Substitutions in a nanobody against a PadR-like regulator

The target is a PadR-like family transcriptional regulator from Halorientalis: MSQSESPTHDDVSATDLSTFEKEVLFAITEIEAAGDEPYGLAIKSRLEDQLKMDVNHGRLYPNLDELVERGLIEKSELDKRTNEYSLTGAGKQLITEYAQRLEALAEKL

The starting nanobody, numbered sequentially along its chain, is: EVQLLESGGGEVQPGGSLRLSCAASGFTLSDDVMSWYRQAPGKQREWVSVIDSDGGTDYAESVKGRFTISRDNAKNTLYLQMSSLRAEDTAVYYCARSRVSRGIFSILSWGQGTLVTVKP

Here is the predicted structure of the unmutated complex.
């Protein structure tokens, strides 16, 4: 009857992300889980559903580029005029660790 | 010839205010997405604020509530009103002209930048 606690320390990258950047990662996760391609307009539309507000293109794209620079998503060419933004292994790991932390907090309710 | 010319930078004490200007020529400023970016010494350039062609605005979380982006279409000039300045706001500030087409975000023009120094 031992309770296993995750000794996961969330890395600096989780504390370095803004709320908006976390929501972007969540939107990409949902798109990929549905088997769809996470191109910029798809991410924008998903974010607008999540946040119940309009999302400015001029905010979205610089934030996507920052997430690419941090190594959490990877930018690739879907076609000559459209990019897609896929989760990396590091991005997936960050989301998994964040979910574990939220589950642990929720157990205290 | 397309030009973006920033001005209004300088030295200020913590808690102070500055207003940056970006005079645009060679295009109509309100036709494009206009942004402010900044680059602190030793850091990568980061997005600060945007005003789109419809007048919608947004801000980086680090500056929200302290900075206000605006434009004067008659003067073809973009502004950034900065208040409650902090040491971490020290950077070269750039205005940028950009466009989004079919999910491709492209920065079409950059200004040369104006230095803001917040002295400790």
């Amino acid at each position: 009857m031992s309770q296993s606690e995750s000794p996961t320390h969330d890395d600096v990258s989780a504390t370095d992300l803004s709320t908006f950047e976390k929501e972007v990662l969540f939107a990409i996760t949902e798109i990929e889980a549905a088997g769809d391609e996470p191109y910029g307009l798809a991410i924008k539309s998903r974010l607008e559903d999540q946040l119940k507000m309009d999302v400015n293109h001029g905010r979205l794209y610089p934030n996507l580029d920052e997430l690419v620079e941090r190594g959490l998503i990877e930018k690739s060419e879907l076609d000559k005029r459209t990019n897609e933004y896929s989760l990396t292994g590091a991005g997936k790991q960050l989301i998994t660790e964040y979910a574990q932390r939220l589950e642990a907090l929720a157990e205290k309710l | 010839e397309v030009q973006l010319l920033e001005s209004g930078g300088g030295e200020v004490q913590p808690g102070g205010s500055l207003r940056l200007s970006c005079a645009a020529s060679g295009f109509t400023l309100s036709d494009d997405v206009m942004s402010w970016y900044r680059q602190a010494p030793g850091k990568q350039r980061e997005w600060v604020s945007v005003i789109d062609s419809d007048g919608g605005t947004d801000y980086a979380e680090s500056v929200k509530g302290r900075f206000t982006i605006s434009r004067d279409n008659a003067k073809n000039t973009l502004y950034l009103q900065m208040s409650s300045l902090r040491a971490e706001d020290t950077a070269v500030y750039y205005c940028a002209r950009s466009r989004v087409s079919r999910g491709i975000f492209s920065i079409l023009s950059w200004g040369q930048g104006t230095l803001v120094t917040v002295k400790p």

All structures and binding outcomes here are computed predictions, with no experimental measurements behind them.

Problem 1. In the starting design, our current lead, CDR3 residue Arg102 sits near the target's similarly charged Arg81. Could R102D give the binder a tighter hold? Solution. No, the predicted hold stays similar, and the lead is unchanged. Asp102 rests against Arg81 and forms a salt bridge, but the cost of pulling both charges away from water may cancel the benefit.

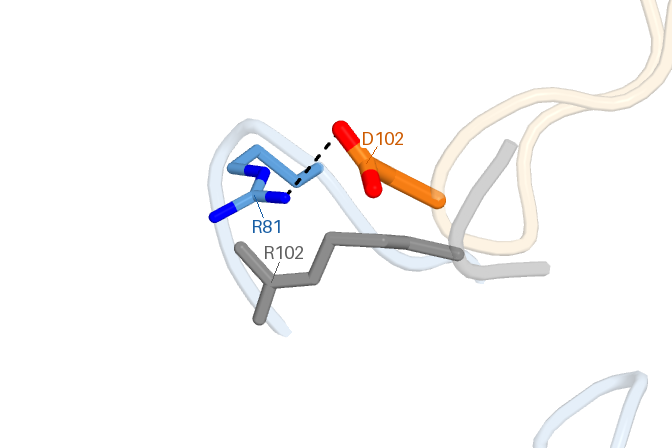
R102D beside target Arg81, with the old side chain gray, the new one orange and target residues blue. These views use one predicted model apiece and draw its polar contacts as dashes; only those that persist from model to model count as bonds in the text.

Problem 2. The binder's Phe105, in CDR3, lies against Tyr61 and Pro62 on a target helix. True or false: the F105Y variant would outperform the current lead. Solution. False, it is predicted to underperform. No reliable pose emerges, but the added hydroxyl may be hard to accommodate where the rings meet.

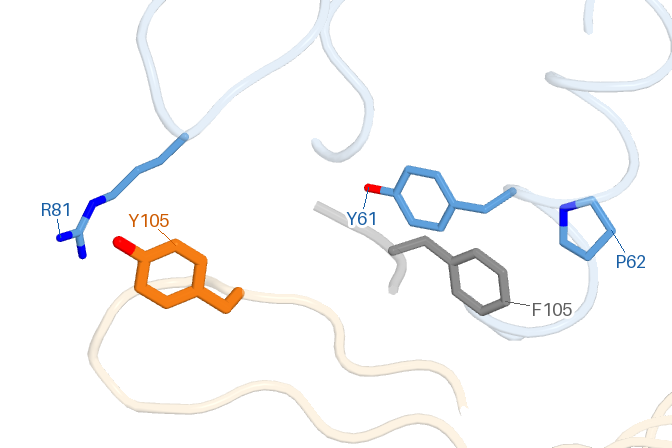
F105Y overlaid on the earlier pose, near target Tyr61, Pro62 and Arg81.

Problem 3. In CDR3, Gly103 grazes target Tyr61, while Phe105 covers that residue and Pro62. What is the binding outcome of G103M with F105L? Solution. A predicted reduction, with the new contacts uncertain. Losing the aromatic ring could weaken packing, although methionine may also contribute.

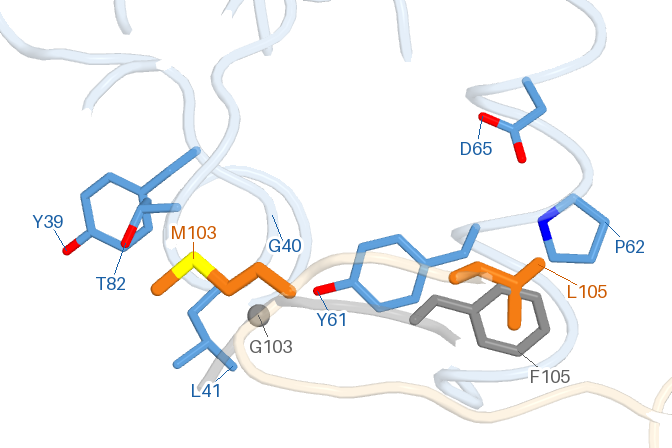
G103M and F105L near target Leu41, Tyr61 and Pro62.

Problem 4. The binder's CDR2 residues Thr57 and Tyr59 brush the target's Asn56 and Arg59, respectively. Would you expect T57V with Y59R to loosen the hold? Solution. Yes, the modelled hold loosens, and the binder cannot be placed with confidence. The new arginine might repel target Arg59, but its effect cannot be separated from the loss of threonine's hydroxyl.

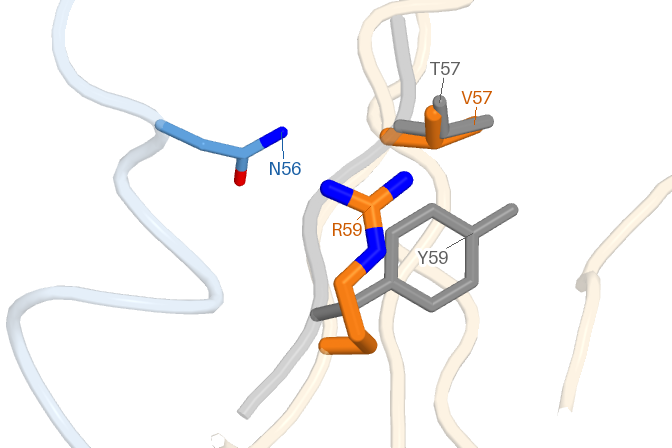
T57V and Y59R with target Asn56.

Problem 5. Val50 in CDR2 sits against target Gly58, near where the binder's Phe105 meets target Tyr61 and Pro62. Does V50N with F105V improve binding? Solution. No, predicted binding is worse. There is no dependable structure to inspect, but either a polar amide or a smaller side chain could erode nonpolar packing along this helix.

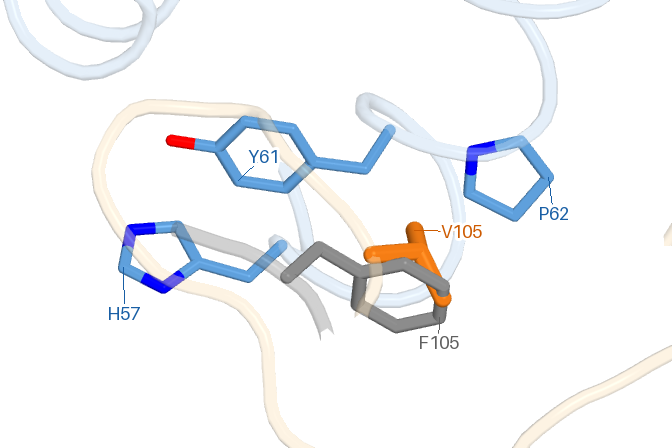
F105V overlaid on the earlier pose, near target His57, Tyr61 and Pro62.

Problem 6. Ser101 in CDR3 makes only glancing contact with target Arg81. Could S101M tighten the hold? Solution. No, a looser hold is predicted, with no trustworthy pose. The contacts do not explain this, though a long nonpolar side chain might change how the loop settles.

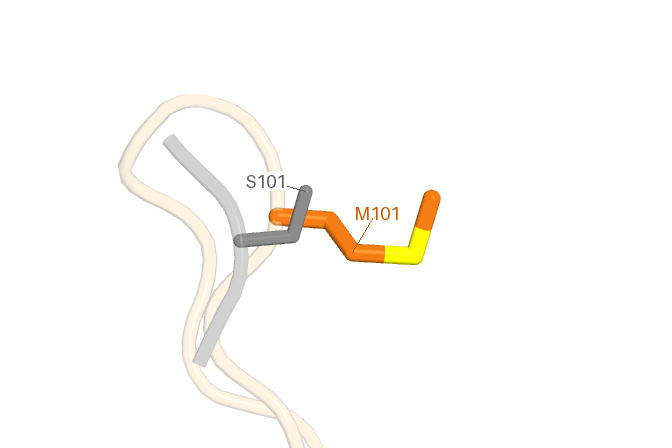
S101M, with no target residue close enough to draw.

Problem 7. In CDR3, Ile104 leans on target Arg81 and Thr82, and Phe105 on target Tyr61 and Pro62. True or false: I104D with F105R would outperform the current lead. Solution. False, it is expected to underperform. Its placement is uncertain, but two hydrophobic contacts give way to charged groups that are probably costly to bury.

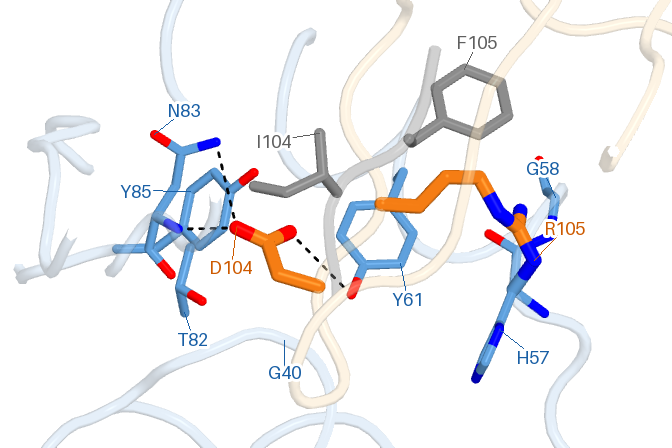
I104D and F105R near target Tyr61, Thr82 and Asn83.

Problem 8. Binder Tyr59 skims target Arg59, and binder Ile104 rests on target Arg81 and Thr82. What is the outcome of Y59L with I104V? Solution. A reduction in predicted binding, without a reliable pose. Both side chains shrink, so valine may reach the target less well, or leucine may give CDR2 less support.

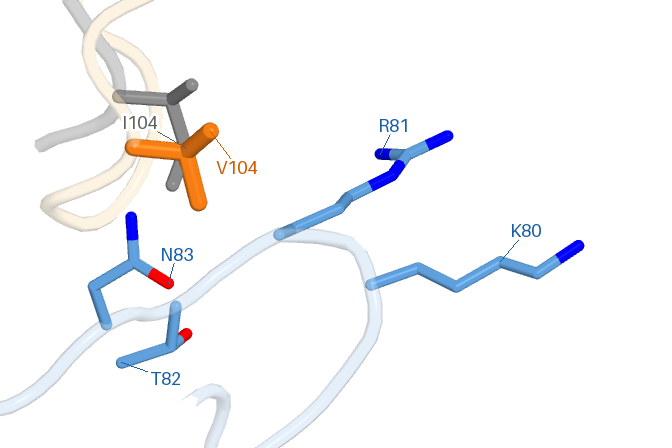
I104V beside target Lys80, Arg81, Thr82 and Asn83.

Problem 9. Binder Ile104 meets the target where a loop runs into a strand, at Arg81 and Thr82. Would you expect I104H to loosen the hold? Solution. No, the predicted hold is about the same, and the lead keeps isoleucine. His104 preserves the packing and hydrogen bonds to target Asn83 and the Arg81 backbone. These bonds may merely replace those it would make with water.

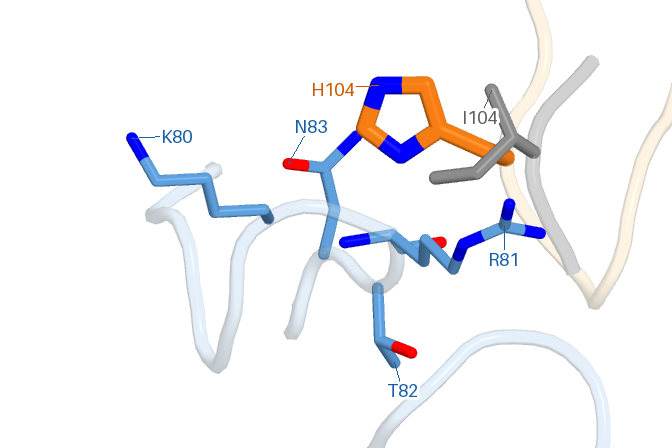
I104H beside target Lys80, Arg81, Thr82 and Asn83.

Problem 10. In CDR3, Gly103 just reaches target Tyr61, and Ile104 contacts target Arg81 and Thr82. Does G103V with I104V make the nanobody bind better? Solution. No, it is predicted to bind worse, and its contacts are unresolved. Branching at 103 might strain the loop, or shortening 104 might weaken packing.

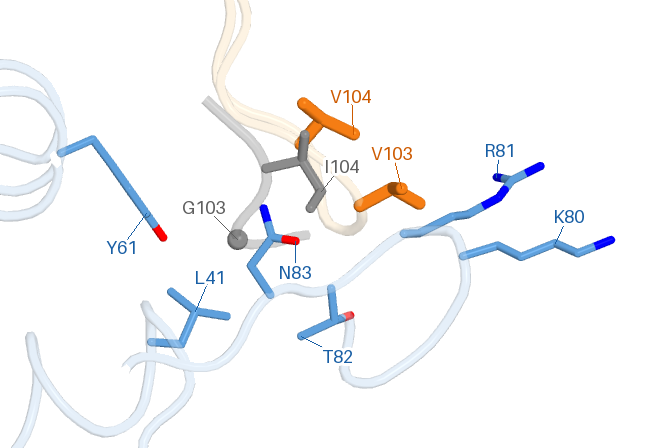
G103V and I104V overlaid on the earlier pose, near target Tyr61, Arg81 and Thr82.

Problem 11. Binder Val50 lies on target Gly58, and binder Arg102 is near target Arg81. Could V50Q with R102I give a tighter hold? Solution. No, the computed hold is looser, with no settled pose. Since R102D removes the positive charge harmlessly, suspicion falls on fitting a longer, polar glutamine against the helix, though isoleucine could also be responsible.

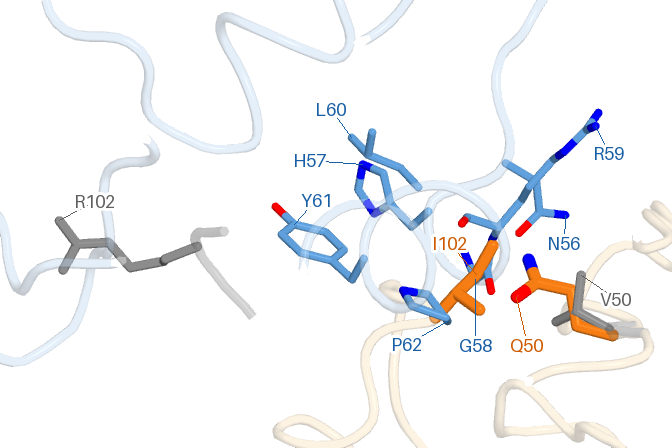
V50Q and R102I overlaid on the earlier pose, with target residues Asn56 through Pro62.

Problem 12. Binder Phe105 presents its ring to target Tyr61 and Pro62. True or false: F105L alone would outperform the current lead. Solution. False, it is predicted to underperform, and the starting design remains the lead. The new geometry is uncertain, but hydrophobicity alone seems insufficient: this patch probably prefers a flat, wholly nonpolar ring.

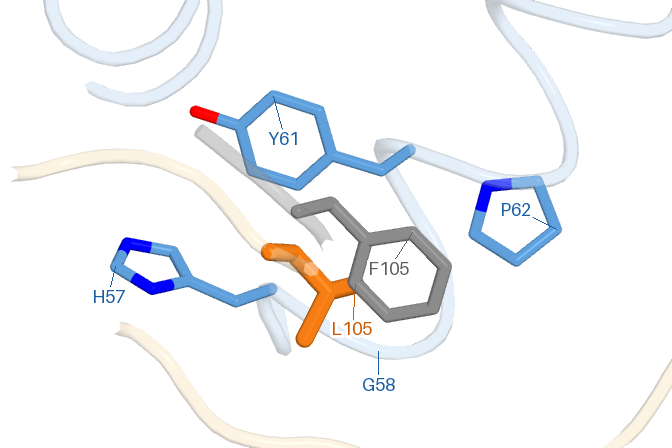
F105L overlaid on the earlier pose, near target Tyr61 and Pro62.

Problem 13. Val33 in CDR1 has only faint contact with target Gly58. What is the binding outcome of V33D? Solution. A large predicted improvement, and this variant becomes the current lead. Asp33 hydrogen bonds to target His57. The gain probably comes from giving that helical histidine a polar partner where valine offers little.

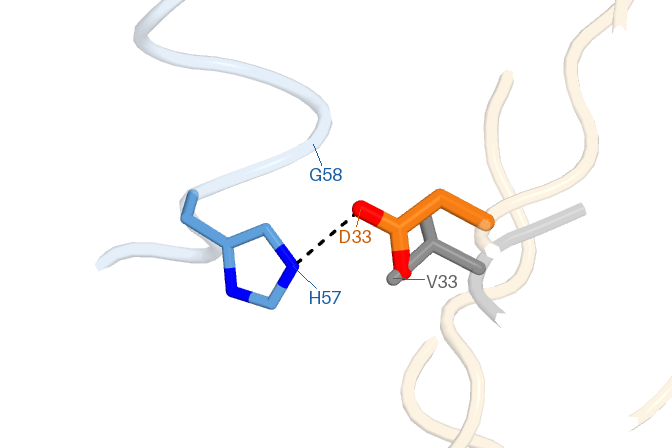
V33D beside target His57 and Gly58.

Problem 14. With Asp33 in place, the binder's Arg102 rests against target Arg81. Would you expect R102D to loosen this hold? Solution. No, the modelled hold is essentially unchanged, so the lead stays. Asp102 again forms a salt bridge with Arg81, which suggests that this pairing adds little by itself.

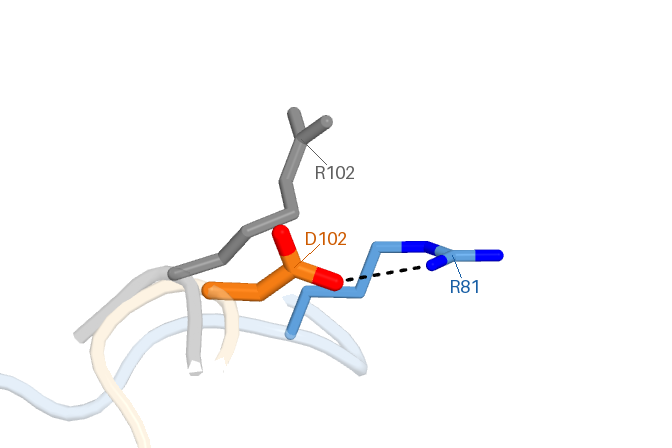
R102D beside target Arg81.

Problem 15. In CDR3, Val100 nestles against target His57 and Tyr61, while Ser101 has no lasting target contact. Does V100L with S101R improve binding? Solution. Yes, predicted binding goes up, and both substitutions join the lead. Leu100 keeps the same partners, and Arg101 finds no steady one. Leucine may fill the space more fully, but neither substitution is tested alone.

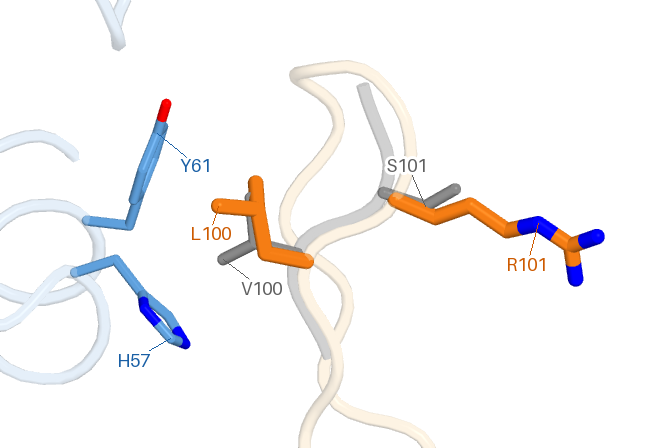
V100L and S101R with target His57 and Tyr61.

Problem 16. Binder Asp33 now both hydrogen bonds to target His57 and packs against it. Could D33N give a tighter hold? Solution. No, the predicted hold is looser, so aspartate stays. Asn33 keeps a hydrogen bond but loses the packing. Because the two side chains are similar in size, the negative charge probably matters.

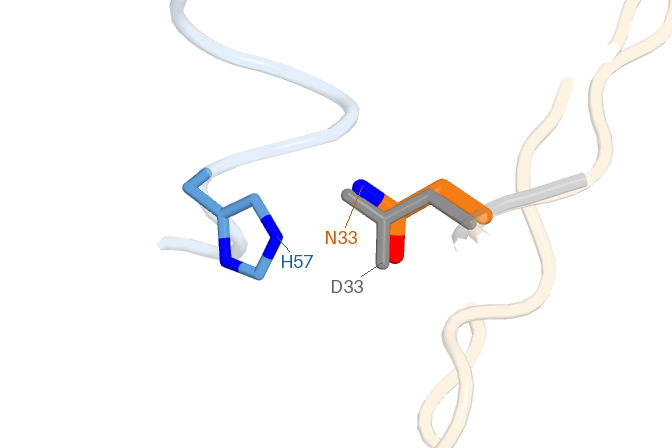
D33N beside target His57.

Problem 17. Binder Arg102 presses against target Arg81 despite their like charges, while binder Gly103 skims target Tyr61, Arg81, Thr82 and Asn83. True or false: R102D with G103E would outperform the current lead. Solution. True, it is predicted to outperform it, and both substitutions are kept. Asp102 packs against Arg81 and forms the salt bridge. Glu103 lies against target Leu41 and Thr82, hydrogen bonds to Tyr61 and the Leu41 backbone, and makes a backbone-to-backbone hydrogen bond with Arg81. The earlier R102D ties suggest that this network supplies the gain, although G103E is never tested alone.

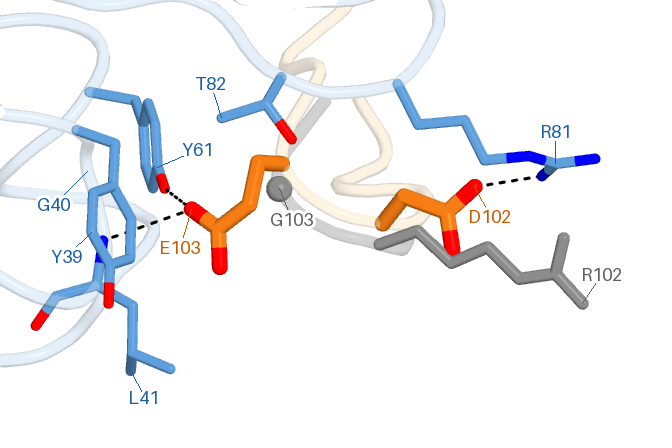
R102D and G103E among target Leu41, Tyr61, Arg81 and Thr82.

Problem 18. In CDR2, Asp52 hydrogen bonds to target Asn56, and Tyr59 brushes target Arg59. What is the outcome of D52H with Y59E? Solution. A large predicted reduction, so neither is kept. His52 only grazes target Asn56 and His57, Glu59 has no stable partner, and the binder shifts. Its Asp33 loses packing with target His57, and its Trp47 loses contacts with target Gly58 and Pro62. New framework contacts with target Asn56, Gly58 and Glu66 apparently cannot compensate. Losing the Asp52 bond may trigger the shift, though either substitution could contribute.

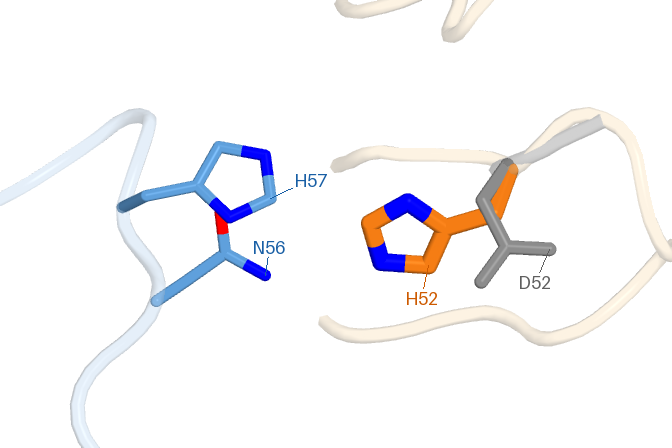
D52H near target Asn56 and His57, with the old binder overlaid on the new pose.

Problem 19. Gly56 in CDR2 lightly touches target Asn56, and Leu100 in CDR3 sits against target His57 and Tyr61. Would you expect G56L with L100W to loosen the hold? Solution. Yes, the predicted hold loosens, and the lead stands. Leu56 remains peripheral. Trp100 keeps leucine's partners, reaches target Leu41 and hydrogen bonds to Tyr61. However, binder Glu103 loses its bonds to target Tyr61 and Arg81, and binder Asp33 loses its His57 packing. Tryptophan may crowd these neighbours, though G56L cannot be excluded as a cause.

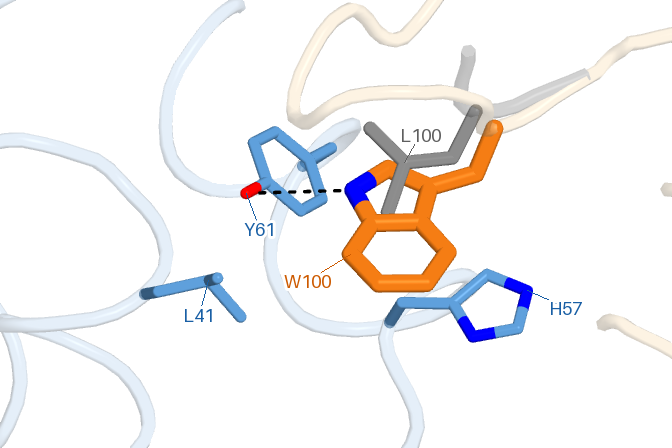
L100W among target Leu41, His57 and Tyr61.

The best design overall carries V33D, V100L, S101R, R102D and G103E, and is predicted to bind far better than the start, with a confidently modelled interface: EVQLLESGGGEVQPGGSLRLSCAASGFTLSDDDMSWYRQAPGKQREWVSVIDSDGGTDYAESVKGRFTISRDNAKNTLYLQMSSLRAEDTAVYYCARSRLRDEIFSILSWGQGTLVTVKP

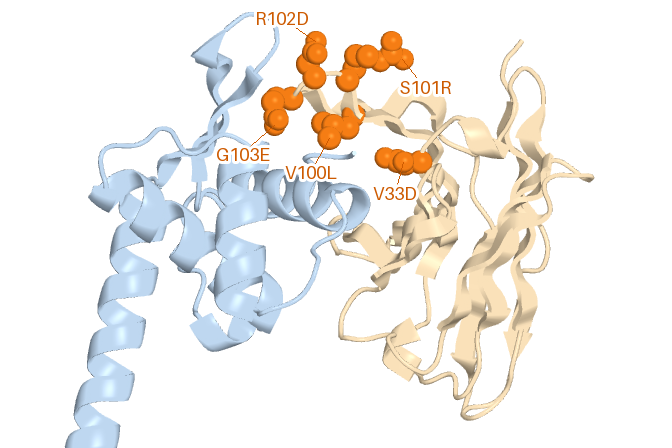
The final complex, with the target pale blue, the binder pale orange and side chains that differ from the start as orange spheres.

Along the target's helix from His57 to Pro62, the predictions favor a binder that combines acidic groups with closely fitted nonpolar ones. They prefer aspartate at binder position 33 for target His57, and phenylalanine at 105 for target Tyr61 and Pro62. The best design also sets a medium-sized Leu100 against target His57 and Tyr61, and a compact Val50 against target Gly58. Its Asp52 and Asp58 engage target Asn56 and Arg59, while framework residues Tyr37, Gln44, Trp47 and Glu61 extend the interface.

Near target Leu41 and Arg81, the predictions favor the binder's Glu103 together with Asp102, and accept either isoleucine or histidine at 104. They disfavor every tested replacement of Phe105, a neutral amide at 33 and methionine at 101. With less certainty, because the substitutions come in pairs, they also disfavor amides at 50, histidine at 52, replacing Tyr59, valine or aspartate at 104, and tryptophan at 100.